# Mutating a minibinder against a LexA repressor DNA-binding domain-containing protein

A methionine, with a long and flexible nonpolar side chain, stood out on the helical surface targeted here. It belonged to a LexA repressor DNA-binding domain-containing protein from Bacteroidota, and the starting design, an 88-residue minibinder with three helices, reached it from both its first and third helix.

Target sequence: MRLASGNRRFRQSHVSLYSAILMYHDRASCQNPFRVSRRELMKHSAIRSYATYHKCMGELIANGLIEYEPSYHPNLASRVTLLNNNGEL

Starting binder: SVDDIKAEIIKKVIEEADKENDSKDDDDFLTVYRKFFAKKFKKVLKELAKLAKEKGDEKLLKEVERLYKFYKKLLKALKKLAKLNKKS

Predicted complex (target, then binder):
Amino acid sequence: MRLASGNRRFRQSHVSLYSAILMYHDRASCQNPFRVSRRELMKHSAIRSYATYHKCMGELIANGLIEYEPSYHPNLASRVTLLNNNGEL
Amino acid sequence: SVDDIKAEIIKKVIEEADKENDSKDDDDFLTVYRKFFAKKFKKVLKELAKLAKEKGDEKLLKEVERLYKFYKKLLKALKKLAKLNKKS
């Protein structure tokens, strides 16, 4: 079965993004799900391209590291679930 | 802020790991990064804890405890990433 991502090798951008997600999870008192915006994650991961951000985020999702619920509401950040030891809740 | 400190340390450790791994596979980057992160972050936390104890600074001690918890969480997460890279 082929996932949306064709490459599962994690690079520097994946480490930066995952680290930023962990930072915001810690800021949310380790609650799942928690809200964090794309702007916040890109700022603290130093990813400057939306295309790179989207690719890295998709690969983290595909490998069971996070779940991501986009928000279409302009004033409401997306919800992220940080998955623990087995790739599930 | 504590969040800014976390981001700065992570940024510096990534930069140092990247220099050490400039001709190696991406899998080697995670191995090098984990080693530098474990050493550098731990050293910073020890120095901050020592300073806070010497000055009796309770606020700094609490911030060091929060940073230490984050450090342990991030180490576990990096181990998970390294395992996934080796499987692929």

All structures and binding outcomes below were computed, and none was measured. Each mutation was made in the binder and compared with the current lead, the best design up to that point.

## 1. p.Lys80Ile

Binder Lys80, in helix 3, lay against target Leu65 and Asn85. With p.Lys80Ile, the complex was predicted to form about as readily as before. The isoleucine touched target Asn84 instead, apparently an even exchange, and the starting design remained the current lead.

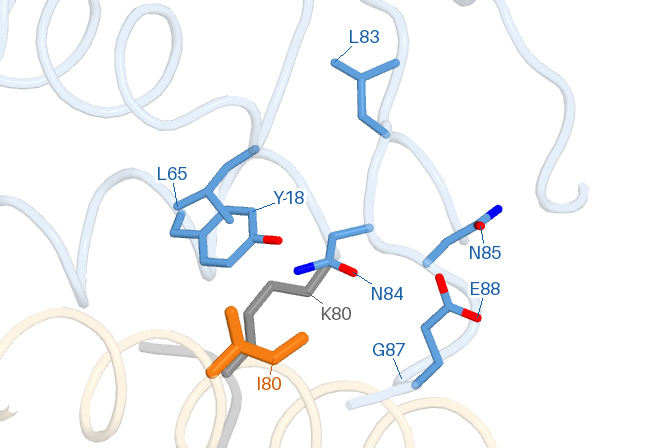
The p.Lys80Ile site near target Leu65, Asn84 and Asn85, with the old side chain gray, the new one orange and target residues blue. Throughout, dashed lines are the polar contacts of just the one model drawn; the description keeps to bonds found in a majority of the models.

## 2. p.Lys6Arg

Binder Lys6, in helix 1, rested on target Met23 and formed a salt bridge with target Asp26. For the binder carrying p.Lys6Arg, predicted association was on par with the current lead. Arginine kept the bridge but left Met23, and binder Arg66 also engaged that aspartate. Either positive side chain seemed adequate, and lysine stayed.

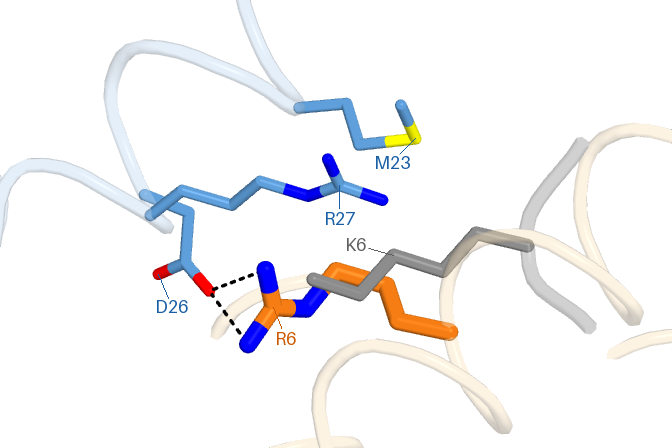
The p.Lys6Arg site with target Met23, Asp26 and Arg27.

## 3. p.Asp3Lys

Binder Asp3, near the start of helix 1, only grazed target Met23 and Arg27. The computed binding verdict for p.Asp3Lys was steady, so it was not kept. Lysine was just as loosely engaged, which may explain why reversing the charge mattered so little.

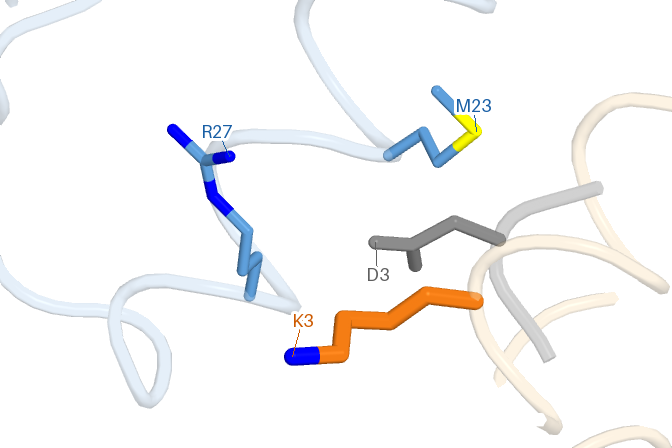
The p.Asp3Lys site with target Met23 and Arg27.

## 4. p.Ile14Phe

Binder Ile14, in helix 1, sat against target Gln12 and Ser16. For predicted binding, p.Ile14Phe was inconsequential and was set aside. The ring met target Val15 and Ser19, while binder Ile10 lost its contact with that serine. The larger hydrophobic group seemed to redistribute the packing without improving it.

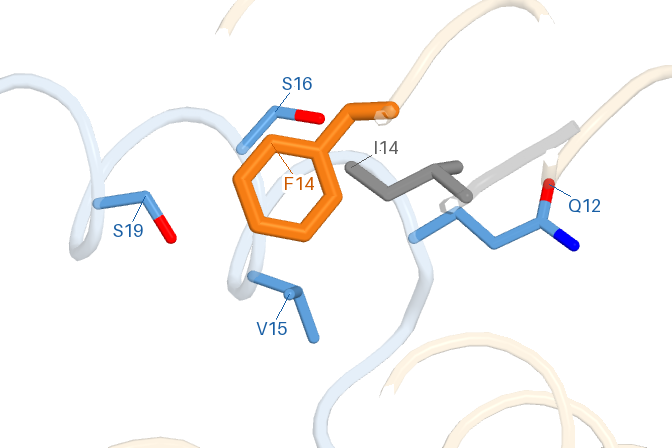
The p.Ile14Phe site with target Gln12, Val15, Ser16 and Ser19.

## 5. p.Asp3Asn

This mutant removed the charge of binder Asp3, which lay at the fringe of target Met23 and Arg27. In the p.Asp3Asn variant, modelled recognition of the target was better, and it became the current lead. Asn3 settled on Met23, and neighboring binder Asp4 gained a hydrogen bond to target His44, although binder Lys73 lost one to target His25. A small neutral amide probably sat more comfortably against methionine than either charged residue had.

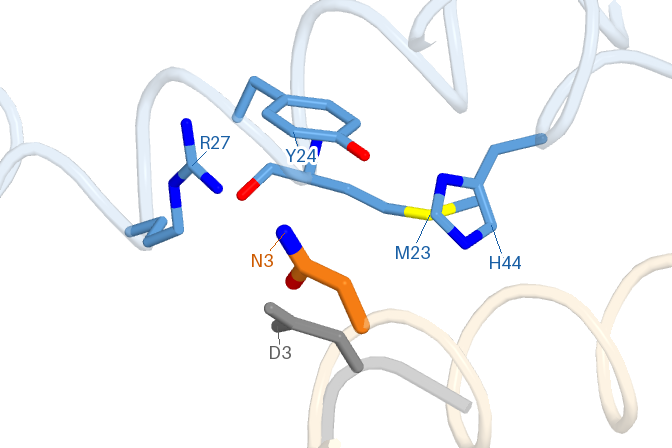
The p.Asp3Asn site with target Met23, Tyr24, Arg27 and His44.

## 6. p.Ile14Arg

In the current lead, binder Ile14 merely brushed target Val15 and Ser16. Modelling suggested that p.Ile14Arg hindered recognition, and it was dropped. Arginine hydrogen-bonded to target Ser16 and the backbone of target Ser45, but binder Asn3 left target Met23, and binder Asp4 and Ala7 left target His44. The new bonds may have drawn helix 1 out of position, whereas the nonpolar phenylalanine had been tolerated.

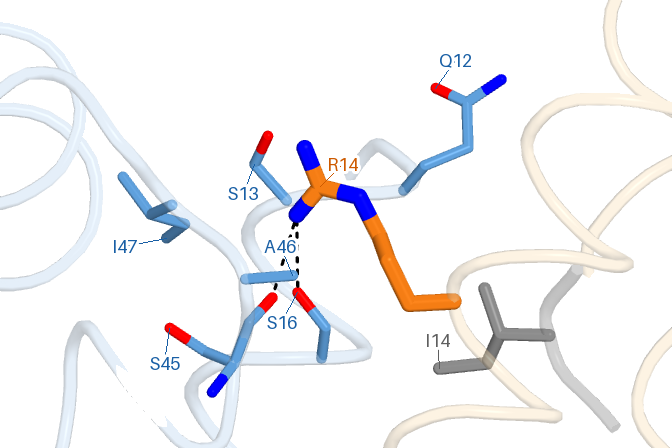
The p.Ile14Arg site with target Ser16, Ser45 and Ala46, the old binder overlaid on the new pose.

## 7. p.Phe70Met

Binder Phe70, in helix 3, covered target Leu22 and Met23. With p.Phe70Met, the complex was predicted to form far less readily, so phenylalanine stayed. Methionine reached both residues and target Asp26 too, but the bond from binder Asp4 to target His44 disappeared. A flexible chain plausibly supported this hydrophobic patch less well than a broad, rigid ring.

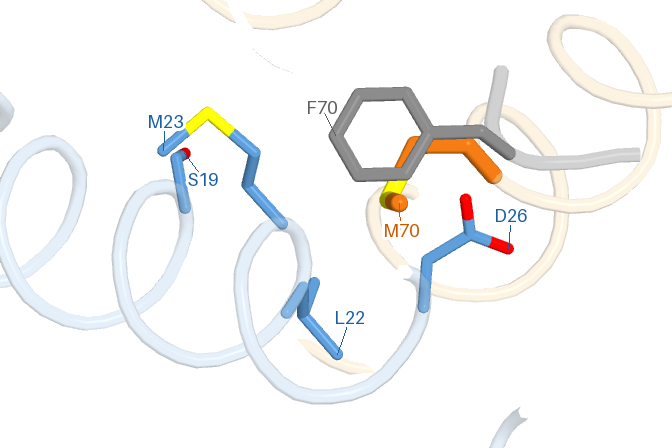
The p.Phe70Met site with target Ser19, Leu22, Met23 and Asp26.

## 8. p.Lys87Met

Binder Lys87, at the end of helix 3, had no lasting contact with the target. For the binder carrying p.Lys87Met, predicted association matched the current lead. Methionine found no partner either, so its nonpolar surface presumably had nothing to bury against. It was not kept.

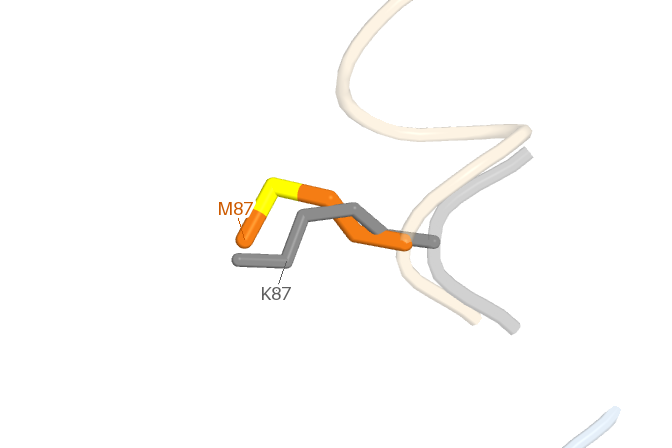
The p.Lys87Met site, with no target residue near enough to draw.

## 9. p.Ser88Gln

Binder Ser88, the C-terminal residue, lightly touched target Asn7. The computed binding verdict for p.Ser88Gln was unchanged, and serine was retained. Glutamine made no persistent contact, suggesting that this tip of the chain contributed little.

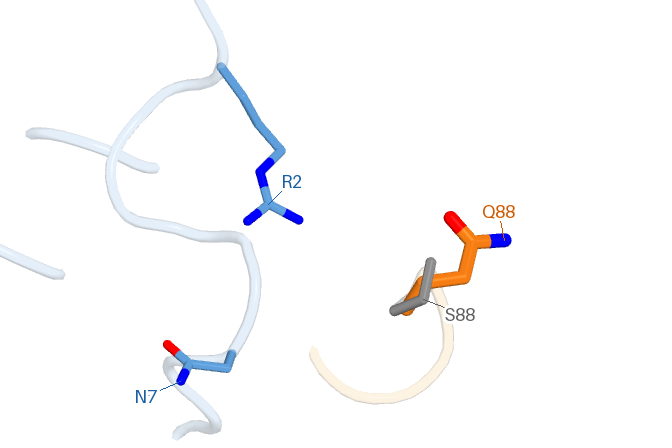
The p.Ser88Gln site with target Arg2 and Asn7.

## 10. p.Glu54Lys

Binder Glu54, in helix 2, lay away from the target. For predicted binding, p.Glu54Lys made no real difference and was not carried forward. Lysine was also out of reach, probably too distant for the charge reversal to matter.

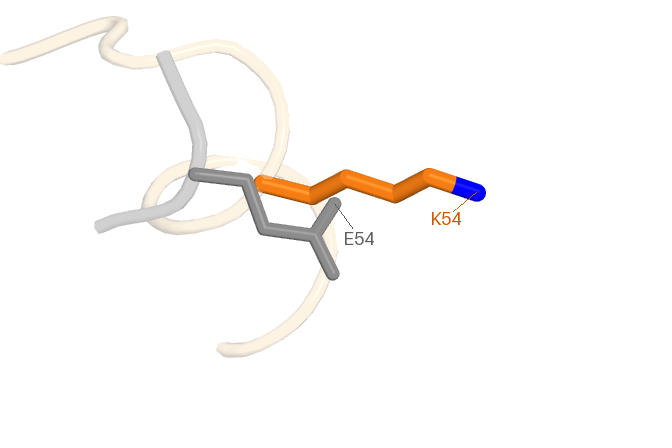
The p.Glu54Lys site, with no target residue near enough to draw.

## 11. p.Lys80Ile with Asn3 present

In the current lead, binder Lys80 leaned on target Leu65. In this p.Lys80Ile variant, modelled recognition was better, and it became the current lead, now carrying p.Asp3Asn/p.Lys80Ile. Isoleucine packed against Leu89, the target's C-terminal residue, a natural hydrophobic pairing. That contact had been absent in mutant 1, where the same mutation was neutral, so the benefit seemed to depend on how the rest of the complex sat.

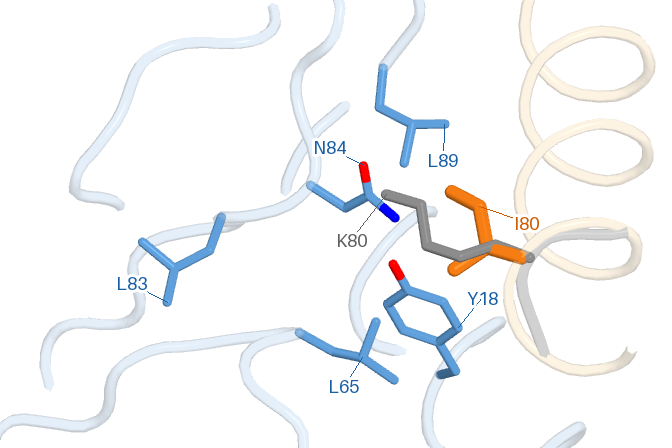
The p.Lys80Ile site with target Tyr18, Leu65 and Leu89.

## 12. p.Asn3Trp

Binder Asn3 now nestled against target Met23 and His44. Modelling suggested that p.Asn3Trp greatly hindered recognition, and asparagine stayed. Tryptophan kept those partners and added target Tyr24 and Arg27, but binder Lys6 lost Met23, and binder Asp4 and Ala7 lost His44. The bulky ring likely gained its contacts by displacing its neighbors.

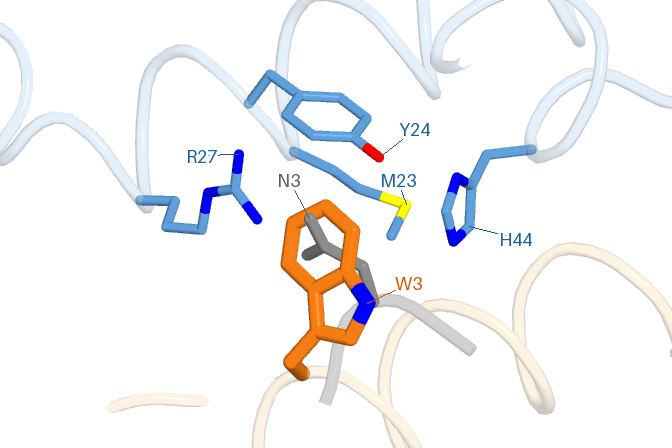
The p.Asn3Trp site with target Met23, Tyr24, Arg27 and His44.

## 13. p.Lys73Ser

Binder Lys73, in helix 3, formed a salt bridge with target Asp26 and lay against target Leu89. With p.Lys73Ser, the complex was predicted to form less readily, and the mutant was discarded. Serine only skimmed target Leu22, and was probably too short to replace the reach and packing of lysine.

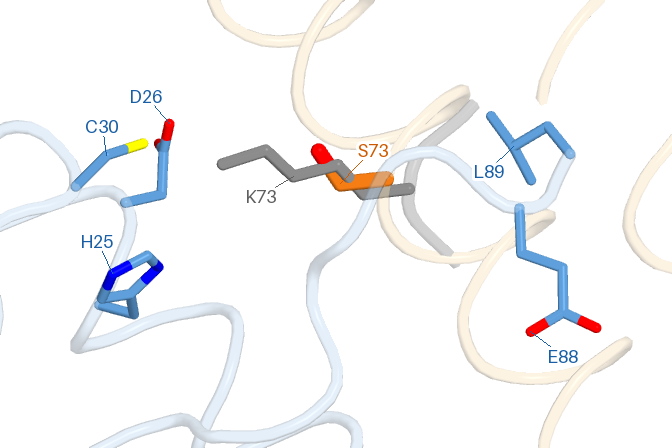
The p.Lys73Ser site with target His25, Asp26 and Leu89.

## 14. p.Asp4Glu

Binder Asp4, in helix 1, hydrogen-bonded to target His44. For the binder carrying p.Asp4Glu, predicted association was strongly disfavored relative to the current lead, so aspartate was retained. Glutamate held no stable contact, and binder Asn3 slipped off target Met23. Since the charge was unchanged, the extra methylene probably spoiled the geometry of the bond.

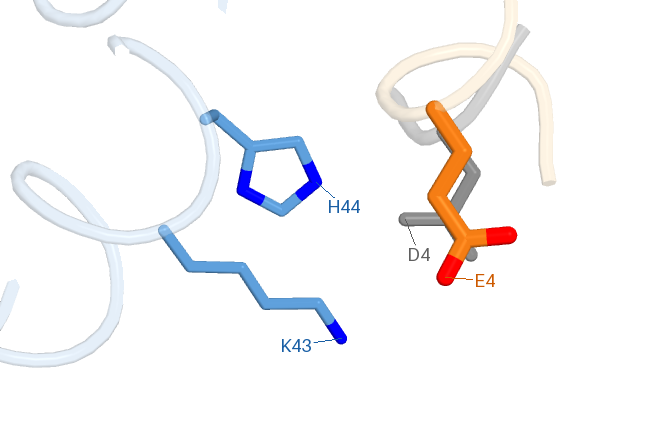
The p.Asp4Glu site with target Lys43 and His44.

## 15. p.Leu30Tyr

Binder Leu30, in helix 2, made only glancing contact with target Val15. The computed binding verdict for p.Leu30Tyr was worse, and leucine stayed. Tyrosine did not engage the target, while binder Asn3 and Asp4 lost their holds on target Met23 and His44. The ring may have shifted the helices, but its own contacts did not explain these distant losses.

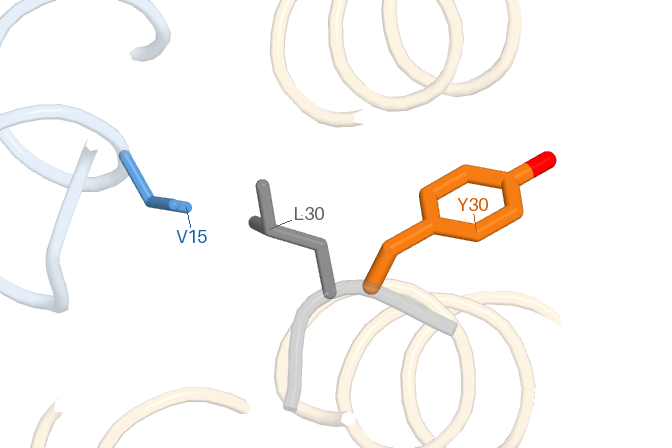
The p.Leu30Tyr site with target Val15.

## 16. p.Leu78His

Binder Leu78, in helix 3, rested against target Val15. For predicted binding, p.Leu78His was highly beneficial, and it became the current lead. Histidine hydrogen-bonded to target Ser19, binder Leu30 packed against Val15, and binder Asp18 gained a hydrogen bond to target Gln12. The imidazole probably gave the serine hydroxyl a polar partner that leucine could not supply, while Val15 stayed covered. The gain came despite the loss of the salt bridge between binder Lys73 and target Asp26.

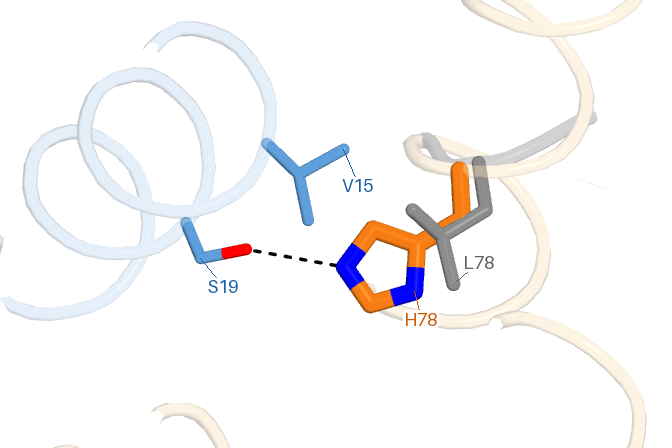
The p.Leu78His site with target Val15 and Ser19.

## The resulting design

The best design overall carried p.Asp3Asn/p.Leu78His/p.Lys80Ile. It was predicted to bind far better than the starting design, with a confidently modelled interface.

Final binder: SVNDIKAEIIKKVIEEADKENDSKDDDDFLTVYRKFFAKKFKKVLKELAKLAKEKGDEKLLKEVERLYKFYKKLLKAHKILAKLNKKS

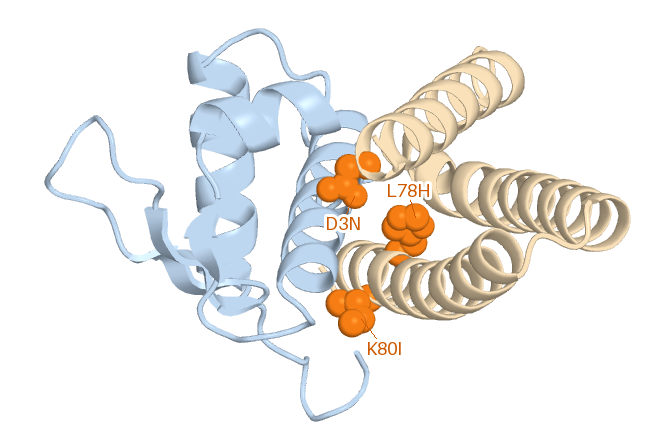
The whole final complex, with the target pale blue, the binder pale orange and side chains that differ from the start as orange spheres.

## What the target wanted from a binder

The predictions favored a hydrophobic core along binder helix 3. An aromatic Phe70 covered target Leu22 and Met23, while binder Leu74, Ala77, Leu81 and Leu84, which were never varied, extended the packing across target Leu22, Tyr18, Val15, Phe10 and Leu65. Binder position 78 was best served by a hydrogen-bonding partner for target Ser19, and position 80 by a branched hydrophobic residue, provided it reached target Leu89. Position 73 favored long lysine over serine, perhaps for its packing, since its salt bridge proved dispensable.

On binder helix 1, the predictions favored a small neutral amide at position 3 against target Met23, and a short acid at position 4 facing target His44 and Lys43. The bond from Asp4 to His44 was lost in most of the mutants that fared worse. Either lysine or arginine suited binder position 6, opposite target Asp26, and position 14 tolerated either nonpolar residue tested.

The changes to avoid in the binder were bulky rings at positions 3 and 30, a longer acid at 4, arginine at 14, methionine at 70 and serine at 73. Mutations at the outlying positions 54, 87 and 88 had little predicted effect, and extra contacts at a mutated site did not help when established ones were lost elsewhere.